Interviewer: The target is a bacterial cyclic diguanosine monophosphate-binding protein: MDERRKFSRILFDTKARLFTESQVWETRILDLSLNGALVASPNDFSPEGNSLSLAFSLPESDVEVQMQTLIAHQKPGMIGLKCEHIDVESISHLRRMVELNLGDASLLNRELEHFIESHEKGD

The starting nanobody, numbered sequentially rather than by an antibody scheme, is: QVQLQESGGGLVQAGDSLRLSCTTSGSTSNIALVGWFRQAPGEEREFGASILRGGSTNYADSVKGRFTISRDNAKNTVYLQMNSLKAEDTAVYYCAAVEAGLFGYNPEYHYWGQGTQVTVSS

Modelled complex:
Amino acid sequence: MDERRKFSRILFDTKARLFTESQVWETRILDLSLNGALVASPNDFSPEGNSLSLAFSLPESDVEVQMQTLIAHQKPGMIGLKCEHIDVESISHLRRMVELNLGDASLLNRELEHFIESHEKGD
Amino acid sequence: QVQLQESGGGLVQAGDSLRLSCTTSGSTSNIALVGWFRQAPGEEREFGASILRGGSTNYADSVKGRFTISRDNAKNTVYLQMNSLKAEDTAVYYCAAVEAGLFGYNPEYHYWGQGTQVTVSS
């Protein structure tokens, strides 16, 4: 639990984009888990379907992480995005960020490994 | 734990302005979002506005242009400035907060204040 809160603080309020081939919105990350993201509701958010890409840069870096997501929940001010797919490069960047900022994040690394295994079908 | 305390409600006349305050206390470092809601008698609770820790805001269509949400991080306080009040703005106003790191991608307002009454007479 404490590691998840520390991990969430690293990406908290990180600028992000939600997009499809035809629509783009700006948002901010409120929380990130291995299974998805909680983001602020963009202004004028009117997606044509439930599938969205989420992209954000890691803090103080030009490295970008990208997820393919489904809108799982909408609440006032917030959108819950279930991760459908994340490529191996993005996962590697997240793992390195955890290691550099938290030192020893063995619990989060084990959760990340399970996440990779459960999403291998999408490669 | 996090506690929220609203203040600034009262009885006003139509056309008046009123500023509500929501002060957060306790373990507030993970509060990502604070929102204001209202509930009129016999109705469901309605979202009004929200503000991120970094200052970005979101408004319901019903209050855009008349209400402004803002924050003072040094005081752990979020404000709702309500201008050009109408009788239909009469409600109990609640502040609520979202804590990051508890629920992943399932959104939930985790903490709620007790509410402050706003009554607008015609």
């Amino acid at each position: 639990m404490d590691e998840r809160r520390k991990f969430s603080r690293i990406l908290f309020d990180t600028k992000a984009r939600l997009f499809t081939e035809s629509q783009v919105w700006e948002t901010r990350i409120l929380d990130l888990s291995l299974n998805g993201a909680l983001v602020a509701s963009p202004n004028d958010f009117s997606p044509e379907g439930n599938s969205l890409s989420l992209a954000f840069s890691l803090p103080e870096s030009d490295v970008e992480v990208q997820m393919q997501t489904l809108i799982a929940h909408q609440k006032p001010g917030m959108i819950g995005l279930k991760c459908e797919h994340i490529d191996v490069e993005s996962i590697s960047h997240l793992r390195r960020m955890v290691e550099l900022n938290l030192g020893d994040a063995s619990l989060l690394n084990r959760e990340l490994e399970h996440f990779i295994e459960s999403h291998e079908k999408g490669d | 734990q996090v506690q929220l305390q609203e203040s600034g409600g009262g009885l006003v006349q139509a056309g008046d302005s009123l500023r509500l305050s929501c002060t957060t206390s306790g373990s507030t470092s993970n509060i990502a979002l604070v929102g204001w809601f209202r509930q009129a008698p016999g109705e469901e609770r309605e979202f009004g506005a929200s503000i991120l820790r970094g200052g970005s805001t979101n408004y319901a269509d019903s209050v855009k242009g008349r209400f402004t949400i803002s924050r003072d991080n040094a005081k752990n306080t979020v404000y709702l400035q309500m201008n050009s009040l109408k009788a239909e703005d009469t409600a109990v106003y609640y502040c609520a907060a979202v804590e990051a790191g508890l629920f992943g991608y399932n959104p939930e307002y985790h903490y709620w204040g007790q509410g402050t009454q706003v009554t607008v007479s015609s």

Designer: All structures and effects on binding here come from computed models of the complex, not from measurements.

Interviewer: The first variant is Leu33Arg+Leu52Asn+Leu102Ser. In the nanobody, Leu52 packs against target Arg28, Leu30 and Ala40, while the other two only graze the target. What happens?

Designer: It underperforms badly in silico, with no reliable pose. Losing greasy side chains may cost packing, but no single mutation can be blamed.

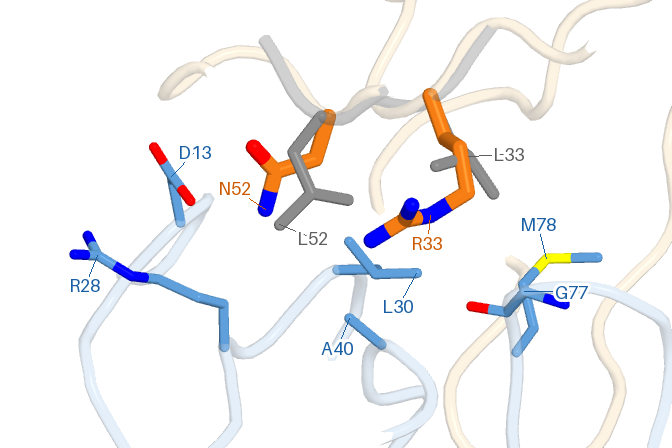
Leu52Asn and Leu33Arg overlaid on the parent's pose near target Arg28, Leu30 and Met78, with old side chains gray, new ones orange and target residues blue. These views use one predicted model apiece and draw its polar contacts as dashes; a bond that most other predictions lack is treated as absent in the text.

Interviewer: And Leu33Lys alone? That CDR1 leucine brushes target Leu30, Gly77 and Met78.

Designer: It also falls far below the parent, without a trustworthy pose. A charge probably sits poorly against this nonpolar patch.

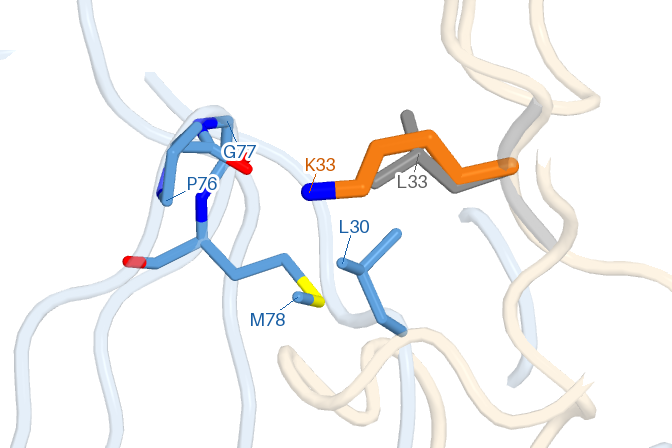
Leu33Lys overlaid on the parent's pose near target Leu30, Gly77 and Met78.

Interviewer: What about Leu52Gly+Tyr105His+Pro107Arg? In CDR3, Tyr105 lies across target Asn35 to Ala37, Ala72, His73 and Gly80 to Lys82, and Pro107 meets Leu38, His73, Lys75 and Met78.

Designer: The prediction is about level, so the parent stays. All three positions lose packing, and bonds to target Arg5 and Arg9 disappear. A new salt bridge from nanobody Glu108 to target Lys75 may compensate, though the contacts hardly explain the tie.

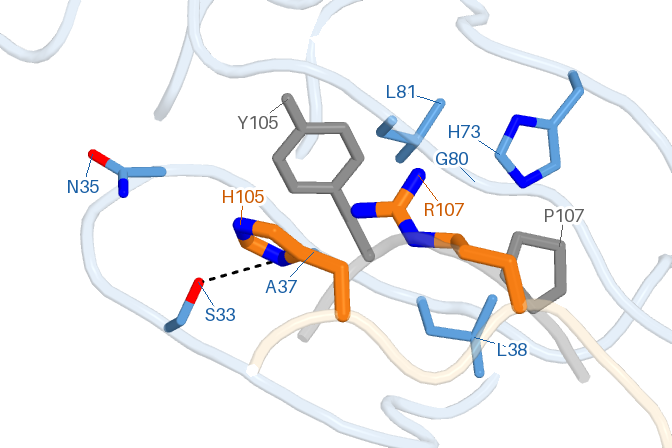
Tyr105His and Pro107Arg near target Asn35, Leu38 and His73.

Interviewer: Does Leu33Gly, removing the side chain beside target Leu30 and Met78, make a difference?

Designer: It underperforms, less severely than lysine, and its pose is uncertain. That suggests the leucine itself is useful, perhaps filling space or supporting the loop.

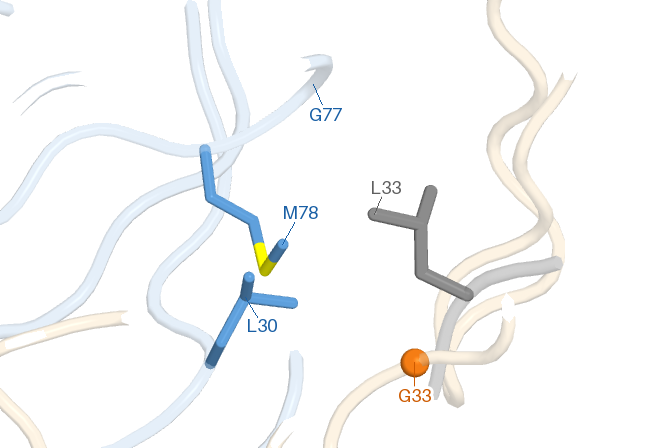
Leu33Gly near target Leu30, Gly77 and Met78.

Interviewer: Pro107Glu puts an acid where proline touches target Leu38, His73, Lys75 and Met78. The result?

Designer: A steep drop in silico, with no dependable pose. Despite the nearby lysine, a carboxylate may be a poor substitute for a ring packed against leucine and methionine.

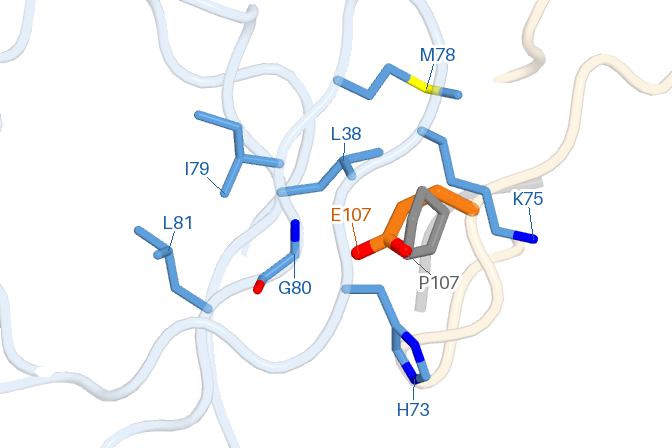
Pro107Glu near target Leu38, His73, Lys75 and Met78.

Interviewer: Take Ser29Phe+Thr57Asn+Ala100Leu. Ser29 hydrogen-bonds to target Arg9, Thr57 skims Asn43, and Ala100 rests on Asp31.

Designer: This variant outperforms in silico and becomes the parent. Phe29 packs on target Arg9, and Leu100 reaches Ser8, Arg9 and Phe12. In CDR2, the Asn57 backbone bonds to target Asn43, and neighboring Asn58 gains bonds to Pro42 and Asn43. Added burial and hydrogen bonding plausibly outweigh a little packing lost elsewhere, but the mutations share the credit.

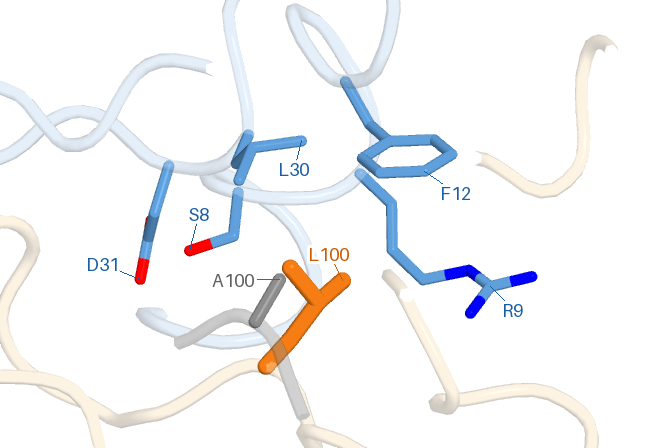
Ala100Leu near target Ser8, Arg9, Phe12 and Asp31.

Interviewer: How does Gly104Arg+Pro107Tyr+Tyr109Phe fare? Gly104 grazes target Asp31 and Leu38, Pro107 sits on Leu38, Lys75 and Met78, and Tyr109 packs on Pro76 and Met78, bonding to the Pro76 backbone.

Designer: It underperforms the new parent heavily and cannot be placed reliably. Phenylalanine lacks tyrosine's hydrogen-bonding hydroxyl, and the other replacements may crowd the loop.

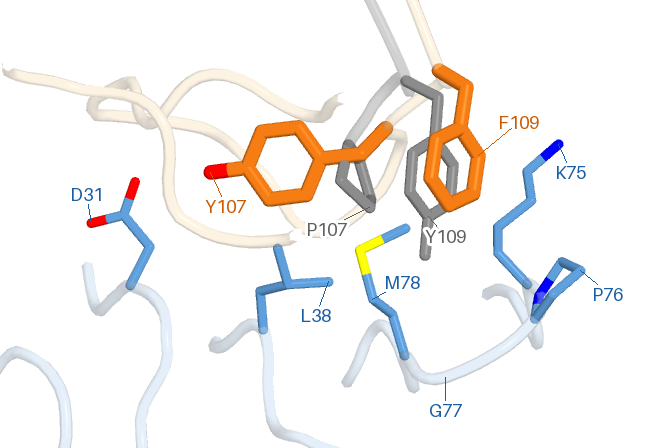
Pro107Tyr and Tyr109Phe near target Leu38, Lys75, Pro76 and Met78.

Interviewer: And Ser50Arg+Gly54Ser+Ser56Arg? These CDR2 residues lightly touch target Gly77, Asp13 and Arg28, respectively.

Designer: Far worse in silico, with no credible pose. Arginine at 56 might repel target Arg28, and at 50 might lack room, but neither is tested alone.

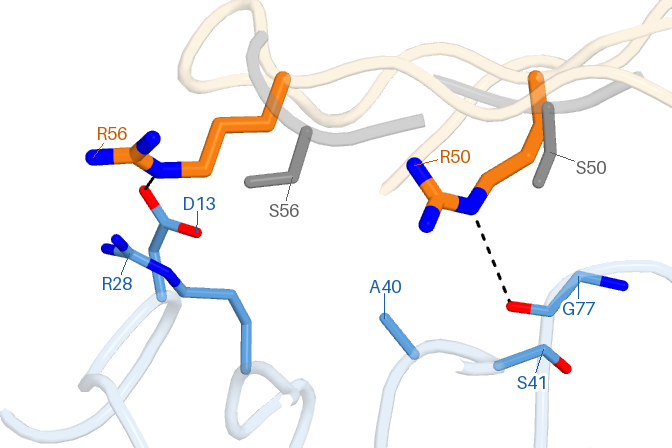
Ser56Arg and Ser50Arg near target Arg28 and Gly77.

Interviewer: Tyr105Ile replaces the ring covering target Asn35, Gly36, Ala72, His73 and Gly80 to Lys82. What follows?

Designer: It outperforms the parent and is carried forward. Ile105 gives up target Ala72, His73 and Leu81, and packs on Asn35, Gly36, Ala37, Gly80 and Lys82. Since it is the only mutation, the gain is its own. A smaller aliphatic side chain may settle more comfortably against these strands.

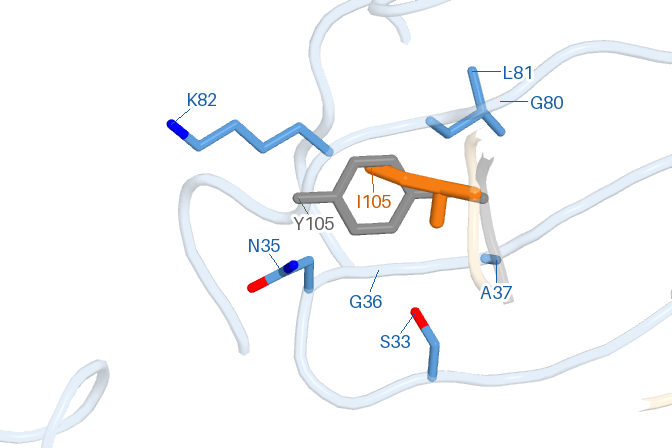
Tyr105Ile near target Asn35, Gly36, Ala37, Gly80 and Lys82.

Interviewer: Now Tyr59Trp+Ile105Val+Pro107Phe. The Tyr59 backbone bonds to target Asn43, Ile105 lies by Gly36 and Gly80, and Pro107 meets Leu38, Lys75 and Met78.

Designer: The variant underperforms by a wide margin. Trp59 keeps the backbone bond, Val105 shifts toward target Ala72 and His73, and Phe107 spreads onto His73 and Gly80. Nanobody Asn106 loses its bond to target Lys75. The loop seems to reseat unfavorably despite its new contacts.

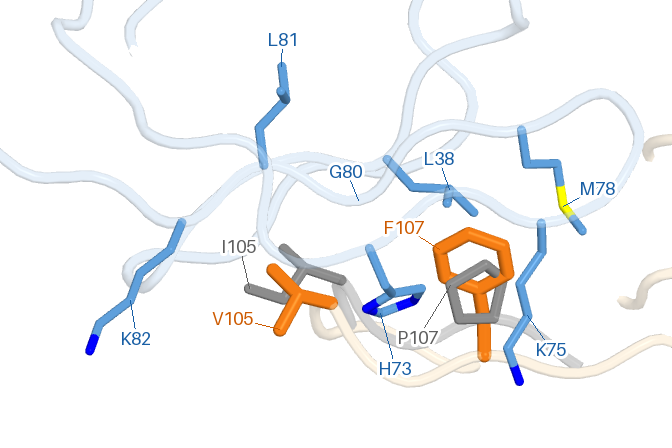
Ile105Val and Pro107Phe near target Leu38, His73, Lys75 and Gly80.

Interviewer: What of Glu99Tyr+Gly101His+Pro107Val? Glu99 forms a salt bridge with target Arg5, Gly101 skims Arg4, Ser8 and Asp31, and Pro107 packs as before.

Designer: A large predicted loss, with no reliable pose. Tyrosine cannot make that salt bridge, and replacing both glycine and proline could reshape CDR3.

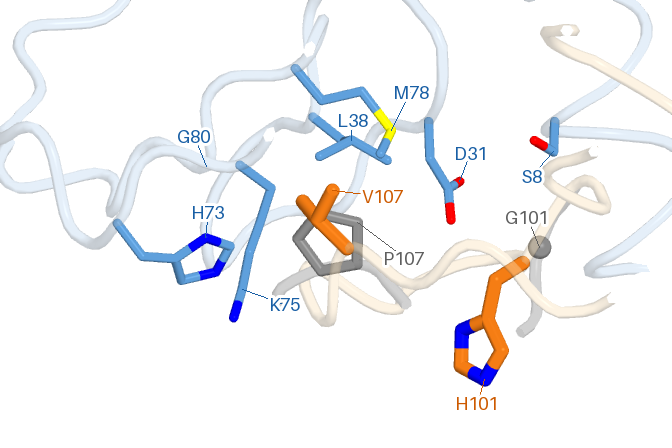
Pro107Val and Gly101His near target Ser8, Asp31, Leu38 and Met78.

Interviewer: Consider Leu100Ile+Leu102Asp+Gly104Lys. Leu100 covers target Ser8, Arg9 and Phe12, while Leu102 brushes Arg5, and Gly104 brushes Ser33 and Leu38.

Designer: It matches the parent in silico and is not kept. Ile100 packs only on target Phe12, while nanobody Phe103 gains contact with target Asp31. Asp102 and Lys104 stay peripheral, which may be why their charges are tolerated.

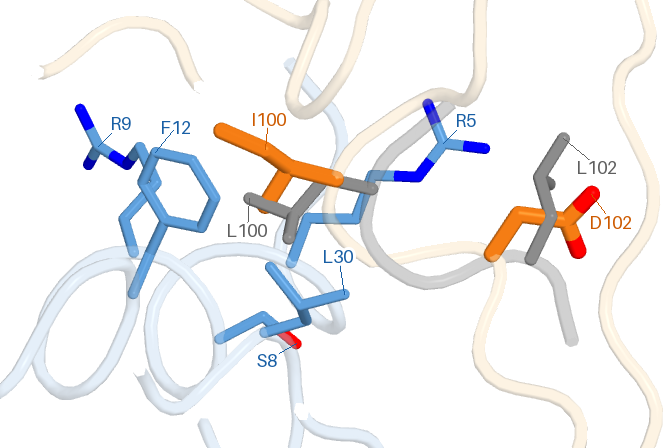
Leu100Ile and Leu102Asp near target Arg5, Ser8, Arg9 and Phe12.

Interviewer: And Val98Thr+Gly101Val+Ile105Leu? Val98 packs on target Met78, Gly101 grazes Ser8 and Asp31, and Ile105 lies by Gly36 and Gly80.

Designer: It underperforms sharply, and no convincing pose emerges. Threonine brings polarity to the methionine contact, and position 101 may have no room for a side chain, but the effects cannot be separated.

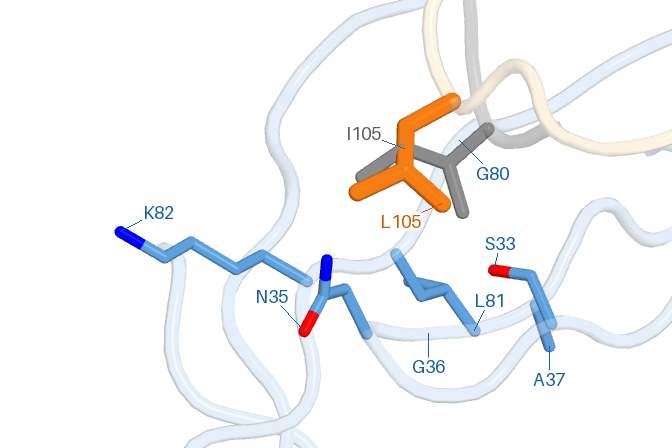
Ile105Leu near target Gly36, Ala37, Gly80 and Lys82.

Interviewer: How about Phe29Gln+Asn57Ser+Asn106Glu? Phe29 packs on target Arg9, the Asn57 backbone bonds to Asn43, and Asn106 touches His73 and bonds to Lys75.

Designer: The prediction is much poorer. Ser57 keeps its bond, but Gln29 hardly reaches target Arg9, and Glu106 stays on His73 without pairing with Lys75. Nanobody Tyr59 also loses its bond to target Asn43. These scattered losses probably add up.

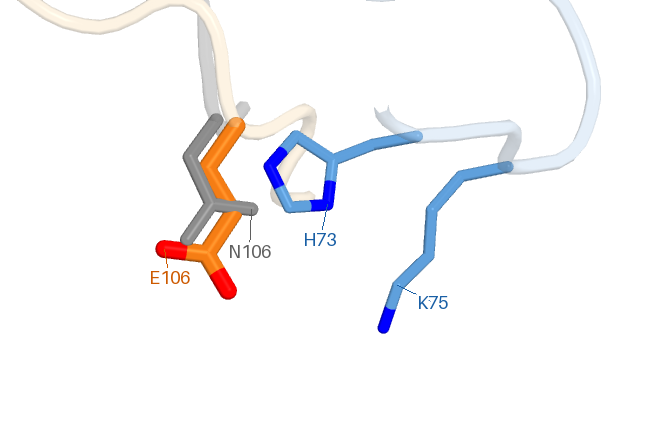
Asn106Glu near target His73 and Lys75.

Interviewer: What does Tyr59His do, where the backbone bonds to target Asn43?

Designer: It performs on a par with the parent, which stays. His59 keeps the bond, as expected for a contact made through the main chain.

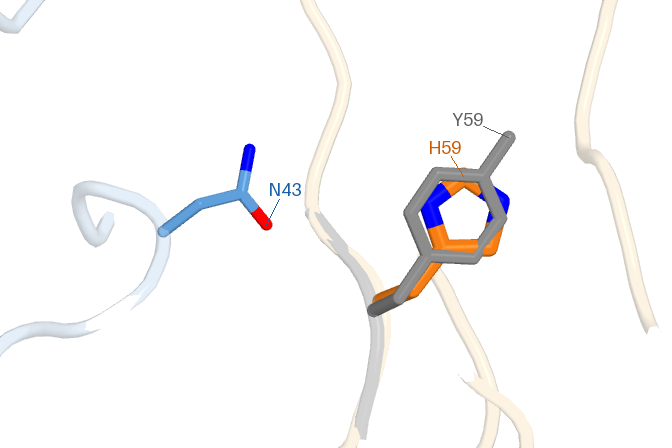
Tyr59His near target Asn43.

Interviewer: Then Ser56Arg+Asn58Lys+Ile105His? Ser56 skims target Arg28, Asn58 hydrogen-bonds along Ser41 to Asn43, and Ile105 packs by Gly36 and Gly80.

Designer: It underperforms severely, with no dependable pose. Lysine is unlikely to reproduce asparagine's hydrogen bonds, and Arg56 may again meet a like charge. His105 appeared in an earlier tie, so it is not necessarily responsible.

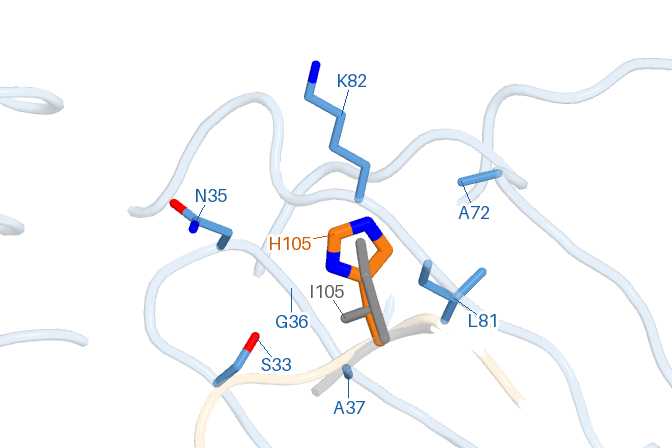
Ile105His near target Asn35, Gly36, Ala37 and Lys82.

Interviewer: What about Leu102Arg+Gly104Ser+Ile105Leu? Leu102 brushes target Arg5, Gly104 brushes Ser33 and Leu38, and Ile105 spans Asn35 to Ala37, Gly80 and Lys82.

Designer: It outperforms in silico and takes over as parent. Leu105 packs along target Gly80, Leu81 and Lys82, while Arg102 and Ser104 make only glancing contact. Nanobody Phe103 gains packing on target Asp31 and Ser33, and nanobody Asn30 on target Arg5. The loop may seat better as a whole. Leu105 also appeared in a heavy loss, so its value may depend on the accompanying mutations.

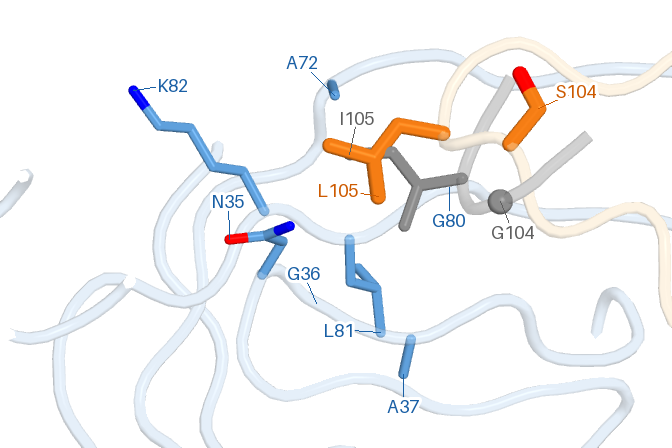
Ile105Leu and Gly104Ser near target Gly36, Gly80, Leu81 and Lys82.

Interviewer: And Ser50Tyr+Asn106Lys+Tyr109Ile? Ser50 grazes target Gly77, Asn106 meets His73 and bonds to Lys75, and Tyr109 holds Pro76 and Met78.

Designer: It drops far below the parent and has no trustworthy pose. Lys106 could repel target Lys75, Ile109 lacks tyrosine's ring and hydroxyl, and Tyr50 may be too bulky.

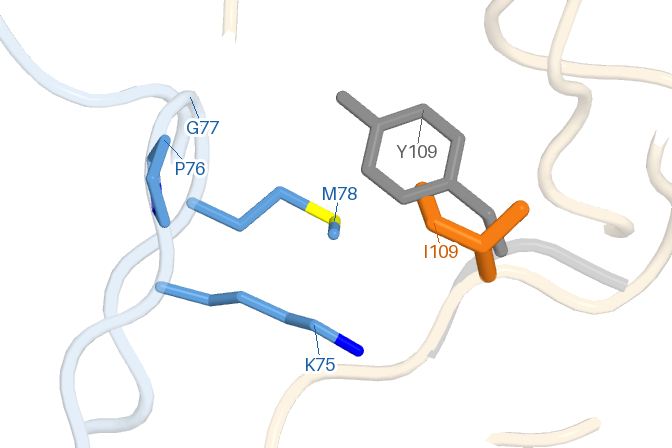
Tyr109Ile near target Lys75, Pro76 and Met78.

Interviewer: Which design comes out best?

Designer: The one carrying Ser29Phe+Thr57Asn+Ala100Leu+Leu102Arg+Gly104Ser+Tyr105Leu. It far outperforms the start in silico, with a confidently predicted interface: QVQLQESGGGLVQAGDSLRLSCTTSGSTFNIALVGWFRQAPGEEREFGASILRGGSNNYADSVKGRFTISRDNAKNTVYLQMNSLKAEDTAVYYCAAVELGRFSLNPEYHYWGQGTQVTVSS

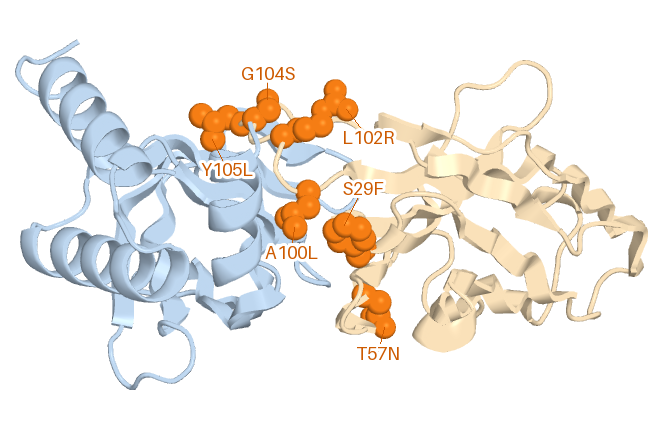
The final complex, with the target pale blue, the nanobody pale orange and side chains that differ from the start as orange spheres.

Interviewer: What does this target want from a binder?

Designer: The predictions favor nonpolar packing across its strands. Nanobody Leu33, Val98, Pro107 and Tyr109 gather around target Met78, Leu52 covers Leu30, and Phe103 lies along Asp31 to Ser33, Gly36 and Ala37. Framework Phe37 and Phe47 meet target Pro76. At position 105, isoleucine is favored over tyrosine, and leucine works in the final combination. Large hydrophobic residues at 29 and 100 appear to suit the target's Arg9 and Phe12 region.

Polar contacts complete the modelled interface: nanobody Glu99 with target Arg5, Asn30 with Arg9, Asn58 with Ser41 to Asn43, Asn106 with Lys75, and Tyr109 with the Pro76 backbone. Positions 59, 102 and 104 allow some variety.

The clearest things to avoid are lysine or glycine at 33 and glutamate at 107. On evidence from combined mutations only, the predictions also discourage bulk at 50 and 101, positive charge at 56 and 106, and replacing Asn58 or Tyr109.